Designing a minibinder against a bacterial DUF1569 domain-containing protein

Target, the DUF1569 domain-containing protein: MATLLDAASIEEIQARMQRLQPDAPALWGRMSASQMVCHLIDAFRIPLGEEPVTVRWTPLRICPLRWLLVYMLPWPKGKLPTTPEFQRTQPTTWAADQVAWRAALERFVERGRKGGPFGPHPAFGALSTREWGRLAYLHCDHHLRQFGV

Starting binder: DFEKLLDKKLKKYSKEDQEKFKKKQQKKIKELIKEYPEMKEELKENHKFIKENGEEEFQLALKYISGGFADEEFVKNFVIAFAILHKDAEEVLK

Predicted structure:
Amino acid sequence: MATLLDAASIEEIQARMQRLQPDAPALWGRMSASQMVCHLIDAFRIPLGEEPVTVRWTPLRICPLRWLLVYMLPWPKGKLPTTPEFQRTQPTTWAADQVAWRAALERFVERGRKGGPFGPHPAFGALSTREWGRLAYLHCDHHLRQFGV
Amino acid sequence: DFEKLLDKKLKKYSKEDQEKFKKKQQKKIKELIKEYPEMKEELKENHKFIKENGEEEFQLALKYISGGFADEEFVKNFVIAFAILHKDAEEVLK
């Protein structure tokens, strides 16, 4: 099972991100490639506790939908539910945003390999380090596919 | 009863698609439990929760995914996956 705490999965995601061009069109949704990179930066900052998080009551907190999304279901094309926490980082330059994304990934991986701790997800609530590693992979994979990589 | 509701929802989809997806997910769950043995207990807890609360949880989840982010393929996969957790969990655990 792919998880962003495994070296092979990390290398896969990094290689795919390296292929992303700044002018690549989204295959679905209205996000630019630069906005997607920053969206993924926020996705690492959230569990790292680098920004404030408000946990919401959604069906995503409840068994079985959380469990199914984390472990079984392919994620849908189109817009996943999102919260303001995933939209805080704004694009600067492509080069700087790519560096920031890689640095955020490295901080996430370092903490995850030590067993956490990780903060809560705004929609899923409290997650284990295993769940965070899995969710981080799925989220990166989803958005990279959104841009054809 | 909830099992009949699930059967009715599943009739919308080809039996071939259901079986292919079901076999794929059952294999995935078995591999997951092999890698993370504690997941076996999580699957049991999910099954028990669904037996006790499943119709309400199914309808709530379905409304949420249909109103927000789901395409038709995701809804199909969700219904089949929910049925696996409800109807086939004992076979998967064996």

All structures and binding effects described here are computed predictions that experiments would have to confirm.

1. The first trial put lysine in place of Glu57, in the binder's third helix, and the score was essentially unchanged. The glutamate had only grazed target Ile62 and Pro64, whereas the lysine rested against Ile62. Both partners are nonpolar, which may be why reversing the charge mattered little. The starting design remained the template.

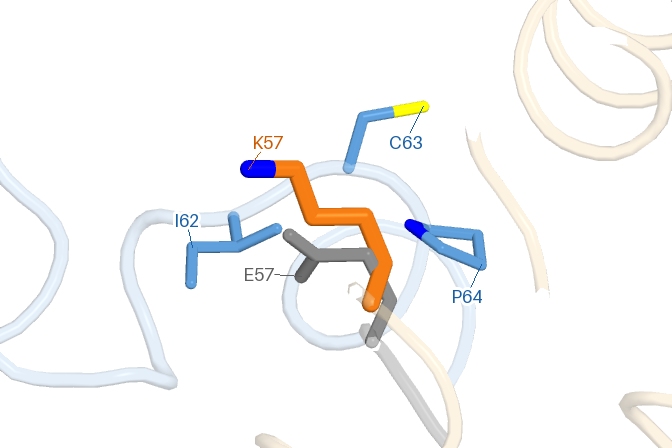
Lysine in place of Glu57 near target Ile62, Cys63 and Pro64, with the old side chain gray, the new one orange and the target's residues blue. Dashes in these pictures mark polar contacts in a single prediction; only those that persist from model to model count as bonds in the text.

2. With phenylalanine in place of Met39 and arginine in place of Glu42, both in helix 3, the design was far inferior by the score. Met39 had lain against target Trp67, Tyr71 and Arg130, and the phenylalanine kept only the aromatic partners. Glu42 had made a hydrogen bond to Trp67 and a salt bridge to Arg130, both of which the arginine gave up for a bridge to target Glu131. Dismantling the contacts around Arg130 probably did the damage, though the two replacements cannot be judged separately.

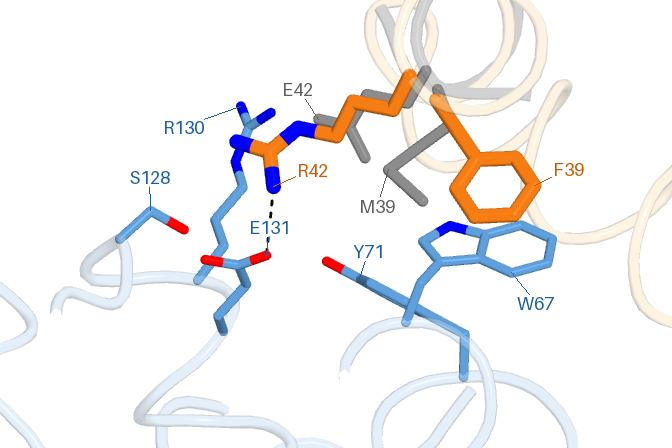
Phenylalanine in place of Met39 and arginine in place of Glu42, with target Trp67, Tyr71, Arg130 and Glu131.

3. Glutamine in place of Asn46 and tyrosine in place of Phe69, both in helix 3, left the design level with the template. The longer amide met target Cys63 and Trp67 just as the asparagine had. The tyrosine held on to target Pro81 but traded Pro76 and Leu80 for Lys79, so a ring still lay against this loop. Neither replacement was kept.

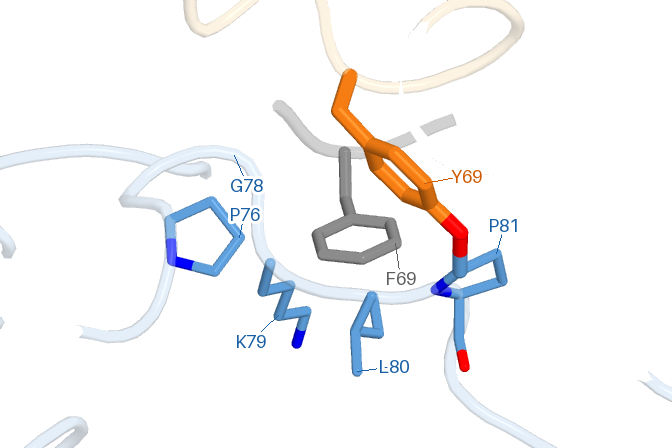
Tyrosine in place of Phe69, beside target Pro76, Lys79, Leu80 and Pro81.

4. Glutamine in place of Asn46, this time with glutamate in place of Gly68 in the same helix, was superior by the score, and the pair entered the template. Gln46 retained target Cys63 and Trp67, while Glu68 brushed Pro81, where glycine had made no lasting contact. Elsewhere binder Leu43 reached Trp67 and binder Asp71 reached Pro76, although binder Glu35 came near the like-charged target Asp6. Glutamate favors a helix more than glycine does and may have steadied this one, but neither replacement was tested alone.

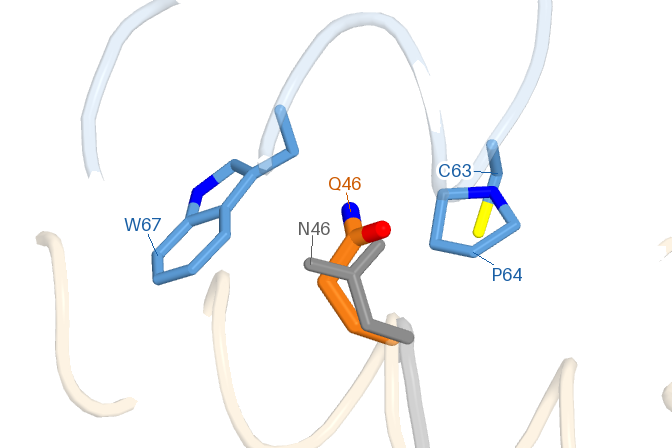
Glutamine in place of Asn46, with target Cys63, Pro64 and Trp67.

5. Next came methionine in place of Phe21 in helix 2 and glutamine in place of Glu38 in helix 3, a combination the score rated inferior to the template. The methionine let go of target Pro74. Glu38 had both leaned on target Arg130 and formed a salt bridge with it, whereas the neutral glutamine scarcely reached it. The missing charge pair is a plausible cause, though the loss of the ring came with it.

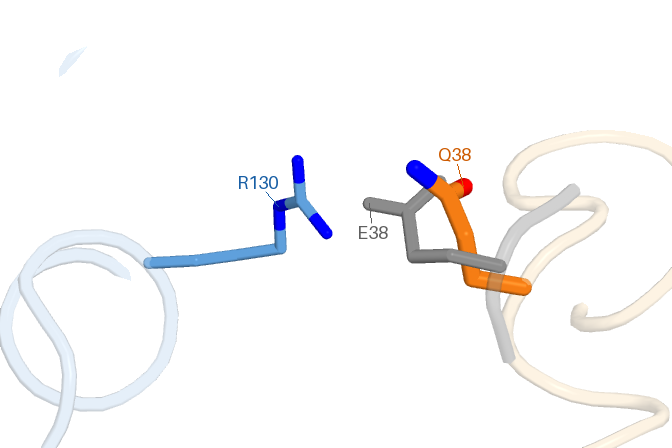
Glutamine in place of Glu38, next to target Arg130.

6. Arginine in place of Glu38, together with arginine in place of Asn77 in helix 4, also proved inferior by the score. Arg38 made no sustained contact with the target, as might be expected of a positive charge introduced beside Arg130. Arg77 settled against target Pro74, where the asparagine had only skimmed Leu73 and Pro74. Both designs that removed Glu38 thus fell behind, which suggests that its salt bridge matters, although each carried a second replacement.

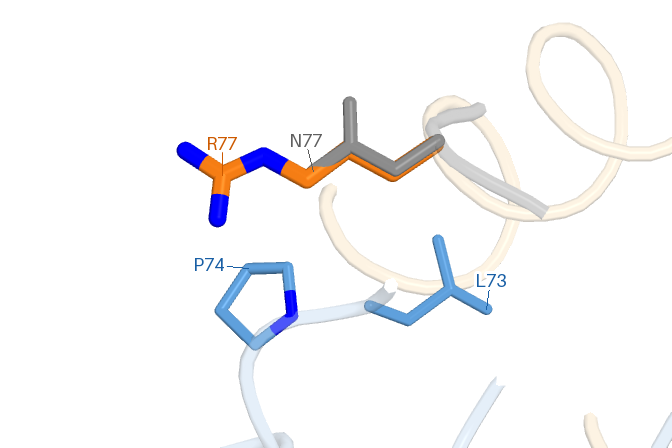
Arginine in place of Asn77, near target Leu73 and Pro74.

7. This trial placed asparagine in place of Leu60 in helix 3 and proline in place of Asp71 in the following loop. By the score, the result was inferior. The binder's leucine had rested on target Pro59, which the smaller, polar asparagine hardly met, while the new proline preserved the aspartate's contact with target Pro76. Poorer nonpolar cover of Pro59 could explain the decline, but so could a stiffened binder loop.

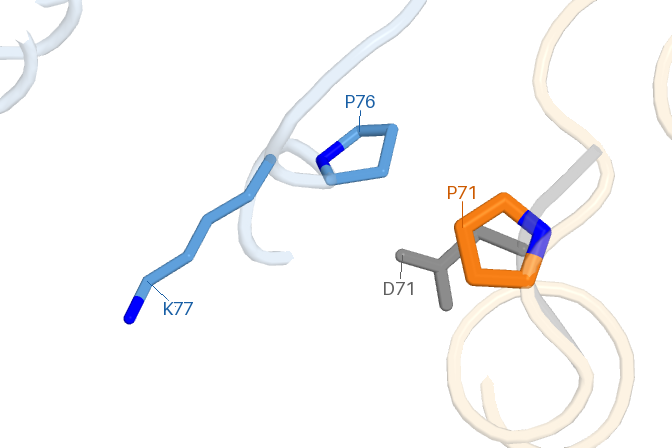
Proline in place of Asp71, with target Pro76 and Lys77.

8. Lysine in place of Leu85, in helix 4, made no appreciable difference to the score, and the template stood. The leucine had touched target Leu68, and the lysine extended across Pro64 and Trp67 as well. Its hydrocarbon stem can presumably stand in for leucine, but the wider reach brought no predicted gain in binding.

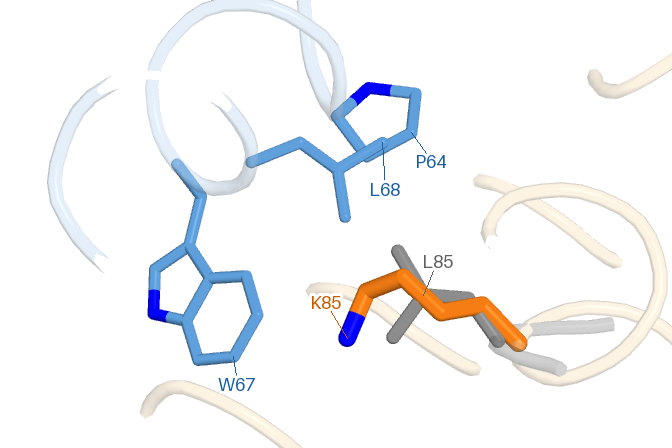
Lysine in place of Leu85, against target Pro64, Trp67 and Leu68.

9. With leucine in place of Phe21, in helix 2, the design scored about the same and was not carried forward. The contact with target Pro74 disappeared, while binder Lys28 picked up target Met72 and binder Phe69 picked up target Leu69. The ring at 21 therefore seems dispensable, which makes Glu38 the likelier source of the decline in trial 5.

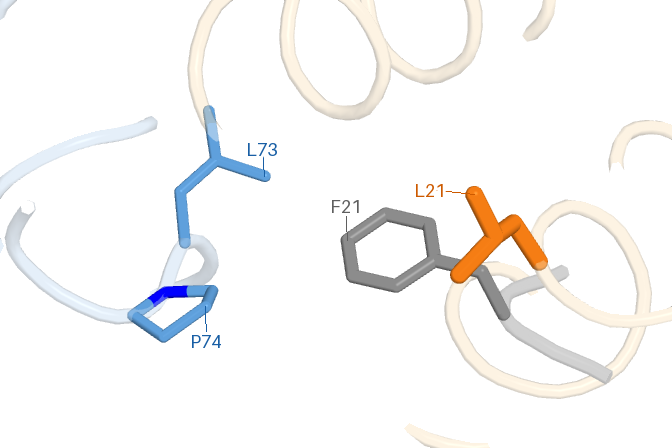
Leucine in place of Phe21, near target Leu73 and Pro74.

10. Threonine in place of Ile50, in helix 3, gave a design superior by the score, which became the template. Both side chains lay against target Pro64, and no other contact changed. The benefit belongs to this single replacement, but the contacts do not explain it.

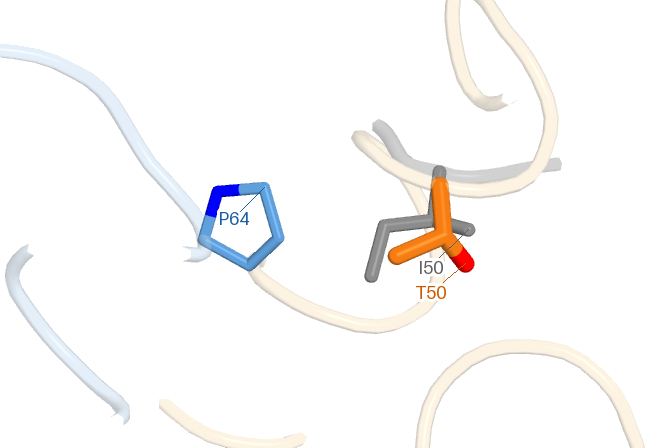
Threonine in place of Ile50, beside target Pro64.

11. Tryptophan in place of Glu57 and leucine in place of Phe69, both in helix 3, came out inferior to the template by the score. In the template Glu57 rested on target Pro64, and the tryptophan added Pro59 and Ile62. The leucine kept target Pro76 and Pro81 but fell short of Leu80, and binder Thr50 and Ala61 lost their contacts. Either the smaller side chain at 69 or the bulk of the indole may have outweighed the extra packing.

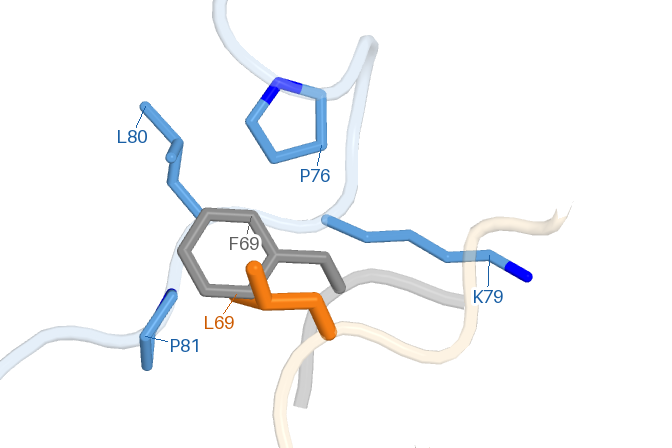
Leucine in place of Phe69, with target Pro76, Lys79, Leu80 and Pro81.

12. Phenylalanine in place of Leu43 and phenylalanine in place of Glu57, both in helix 3, produced a superior design by the score, and both joined the template. Phe43 took over the leucine's contact with target Trp67. Phe57 spread from the glutamate's contact at target Pro64 onto Pro59, Ile62 and Leu65, while binder Phe49, Thr50 and Ala61 gave up contacts in that area. A nonpolar ring suits such a patch better than a carboxylate and may account for the gain, though Phe43 could have contributed.

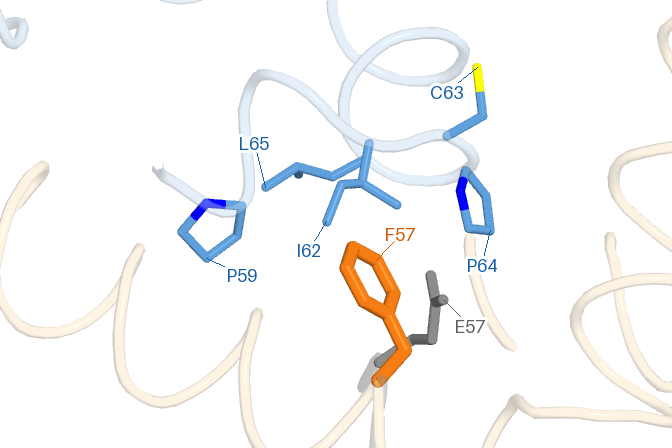
Phenylalanine in place of Glu57, among target Pro59, Ile62, Pro64 and Leu65.

13. Leucine in place of Tyr64, in helix 3, was far inferior by the score. The tyrosine had spanned target Thr58, Pro59 and Leu60. The leucine no longer reached Thr58, and neighboring binder Ile65 came away from target Leu65. Hydrophobicity alone was evidently insufficient, and the site seems to need the length and flat face of the ring.

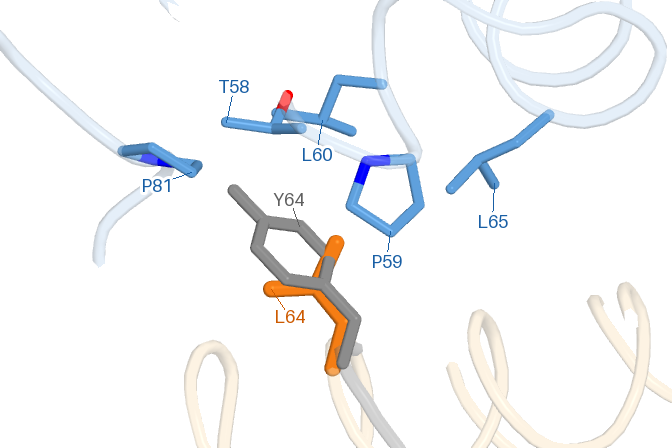
Leucine in place of Tyr64, with target Thr58, Pro59, Leu60 and Leu65.

14. The score found glycine in place of Leu32 in helix 2, combined with histidine in place of Tyr64, inferior to the template. Leu32 had covered target Met1 and Tyr71, but glycine made only a glancing contact with Met1, and binder Met39 shifted off Trp67 and Arg130. The histidine kept target Thr58 and Pro59 while losing Leu60. Either replacement could have hurt, but the decline was milder than with leucine at 64, hinting that a smaller ring partly serves.

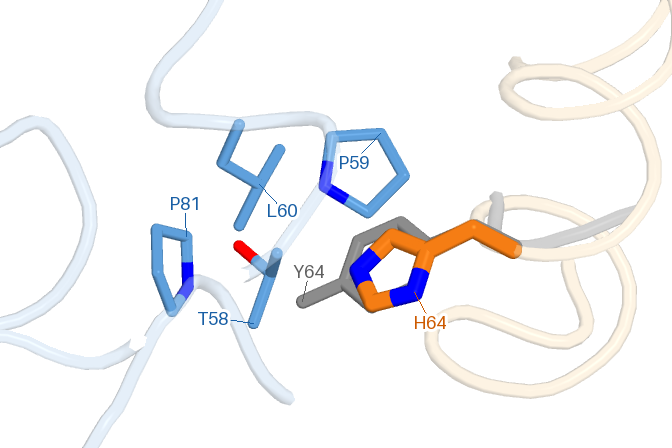
Histidine in place of Tyr64, near target Thr58, Pro59 and Leu60.

15. Tryptophan in place of Leu60 in helix 3, with lysine in place of Asp71 in the loop, scored on a par with the template and was not adopted. The indole kept the leucine's contact with target Pro59 and added target Trp57, Thr58 and Ile62. The lysine lay on target Pro76 as the aspartate had. Position 60 apparently has room for a large hydrophobic group, though in this pairing it earned nothing.

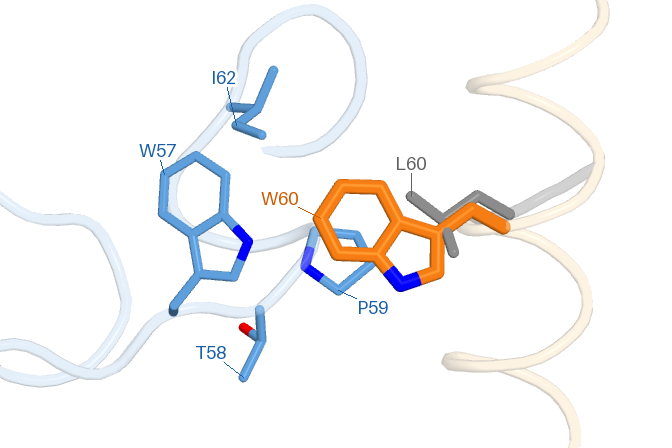
Tryptophan in place of Leu60, with target Trp57, Thr58, Pro59 and Ile62.

16. Valine in place of Tyr64 left the design far inferior by the score. Of the tyrosine's partners, the short, branched side chain retained only target Pro59. A new hydrogen bond from binder Lys28 to the backbone of target Tyr71 did not compensate. As with leucine, an aliphatic group seemed unable to do the ring's job.

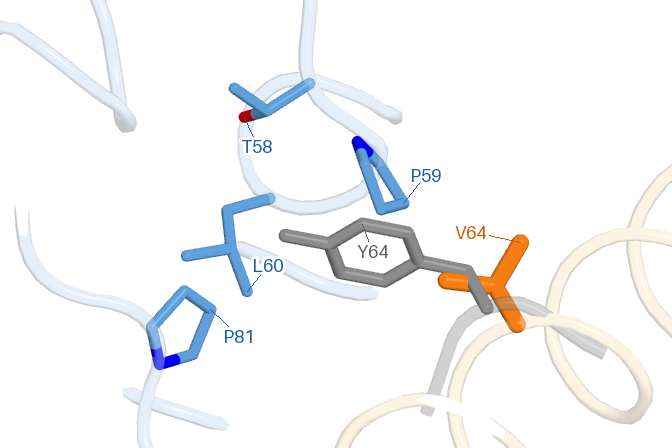
Valine in place of Tyr64, near target Thr58, Pro59 and Leu60.

The best design was the template from trial 12, carrying Phe43, Gln46, Thr50, Phe57 and Glu68. It was far superior to the start by the score, and its interface was predicted with confidence.

Final binder: DFEKLLDKKLKKYSKEDQEKFKKKQQKKIKELIKEYPEMKEEFKEQHKFTKENGEEFFQLALKYISGEFADEEFVKNFVIAFAILHKDAEEVLK

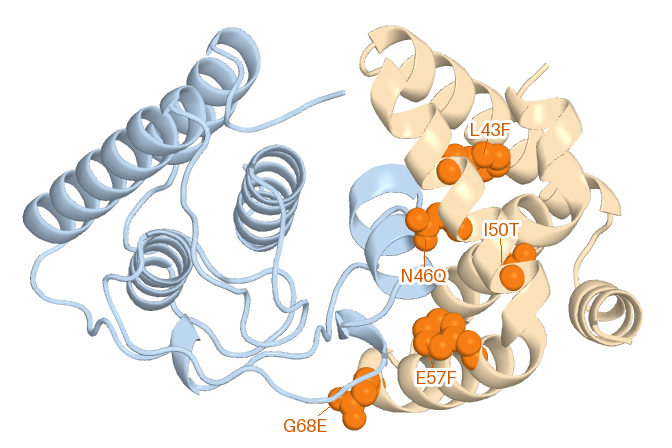
The final complex, with the target pale blue, the binder pale orange and the side chains that differ from the start as orange spheres.

The predictions favor a binder that covers the target's proline-rich, nonpolar stretch from Thr58 to Pro81, largely with aromatic side chains. The clearest requirement is binder Tyr64, over target Thr58, Pro59 and Leu60, where leucine and valine were both costly. Phe57 on the adjoining patch and Phe43 against target Trp67 were favored as a pair, as were Gln46 and Glu68, while threonine was preferred to isoleucine at 50. Binder positions 32 and 60 appear to want hydrophobic side chains, and 69 a ring, although that evidence comes from paired replacements. Binder Phe74, Phe78 and Phe82 lie on the same nonpolar stretch but were never varied.

Around target Arg130, the models favor the acidic binder residues Glu38 and Glu42, with Met39 between them, and argue against neutralizing or reversing those charges. Binder positions 21 and 85 look more forgiving, and touching more target residues did not by itself improve predicted binding.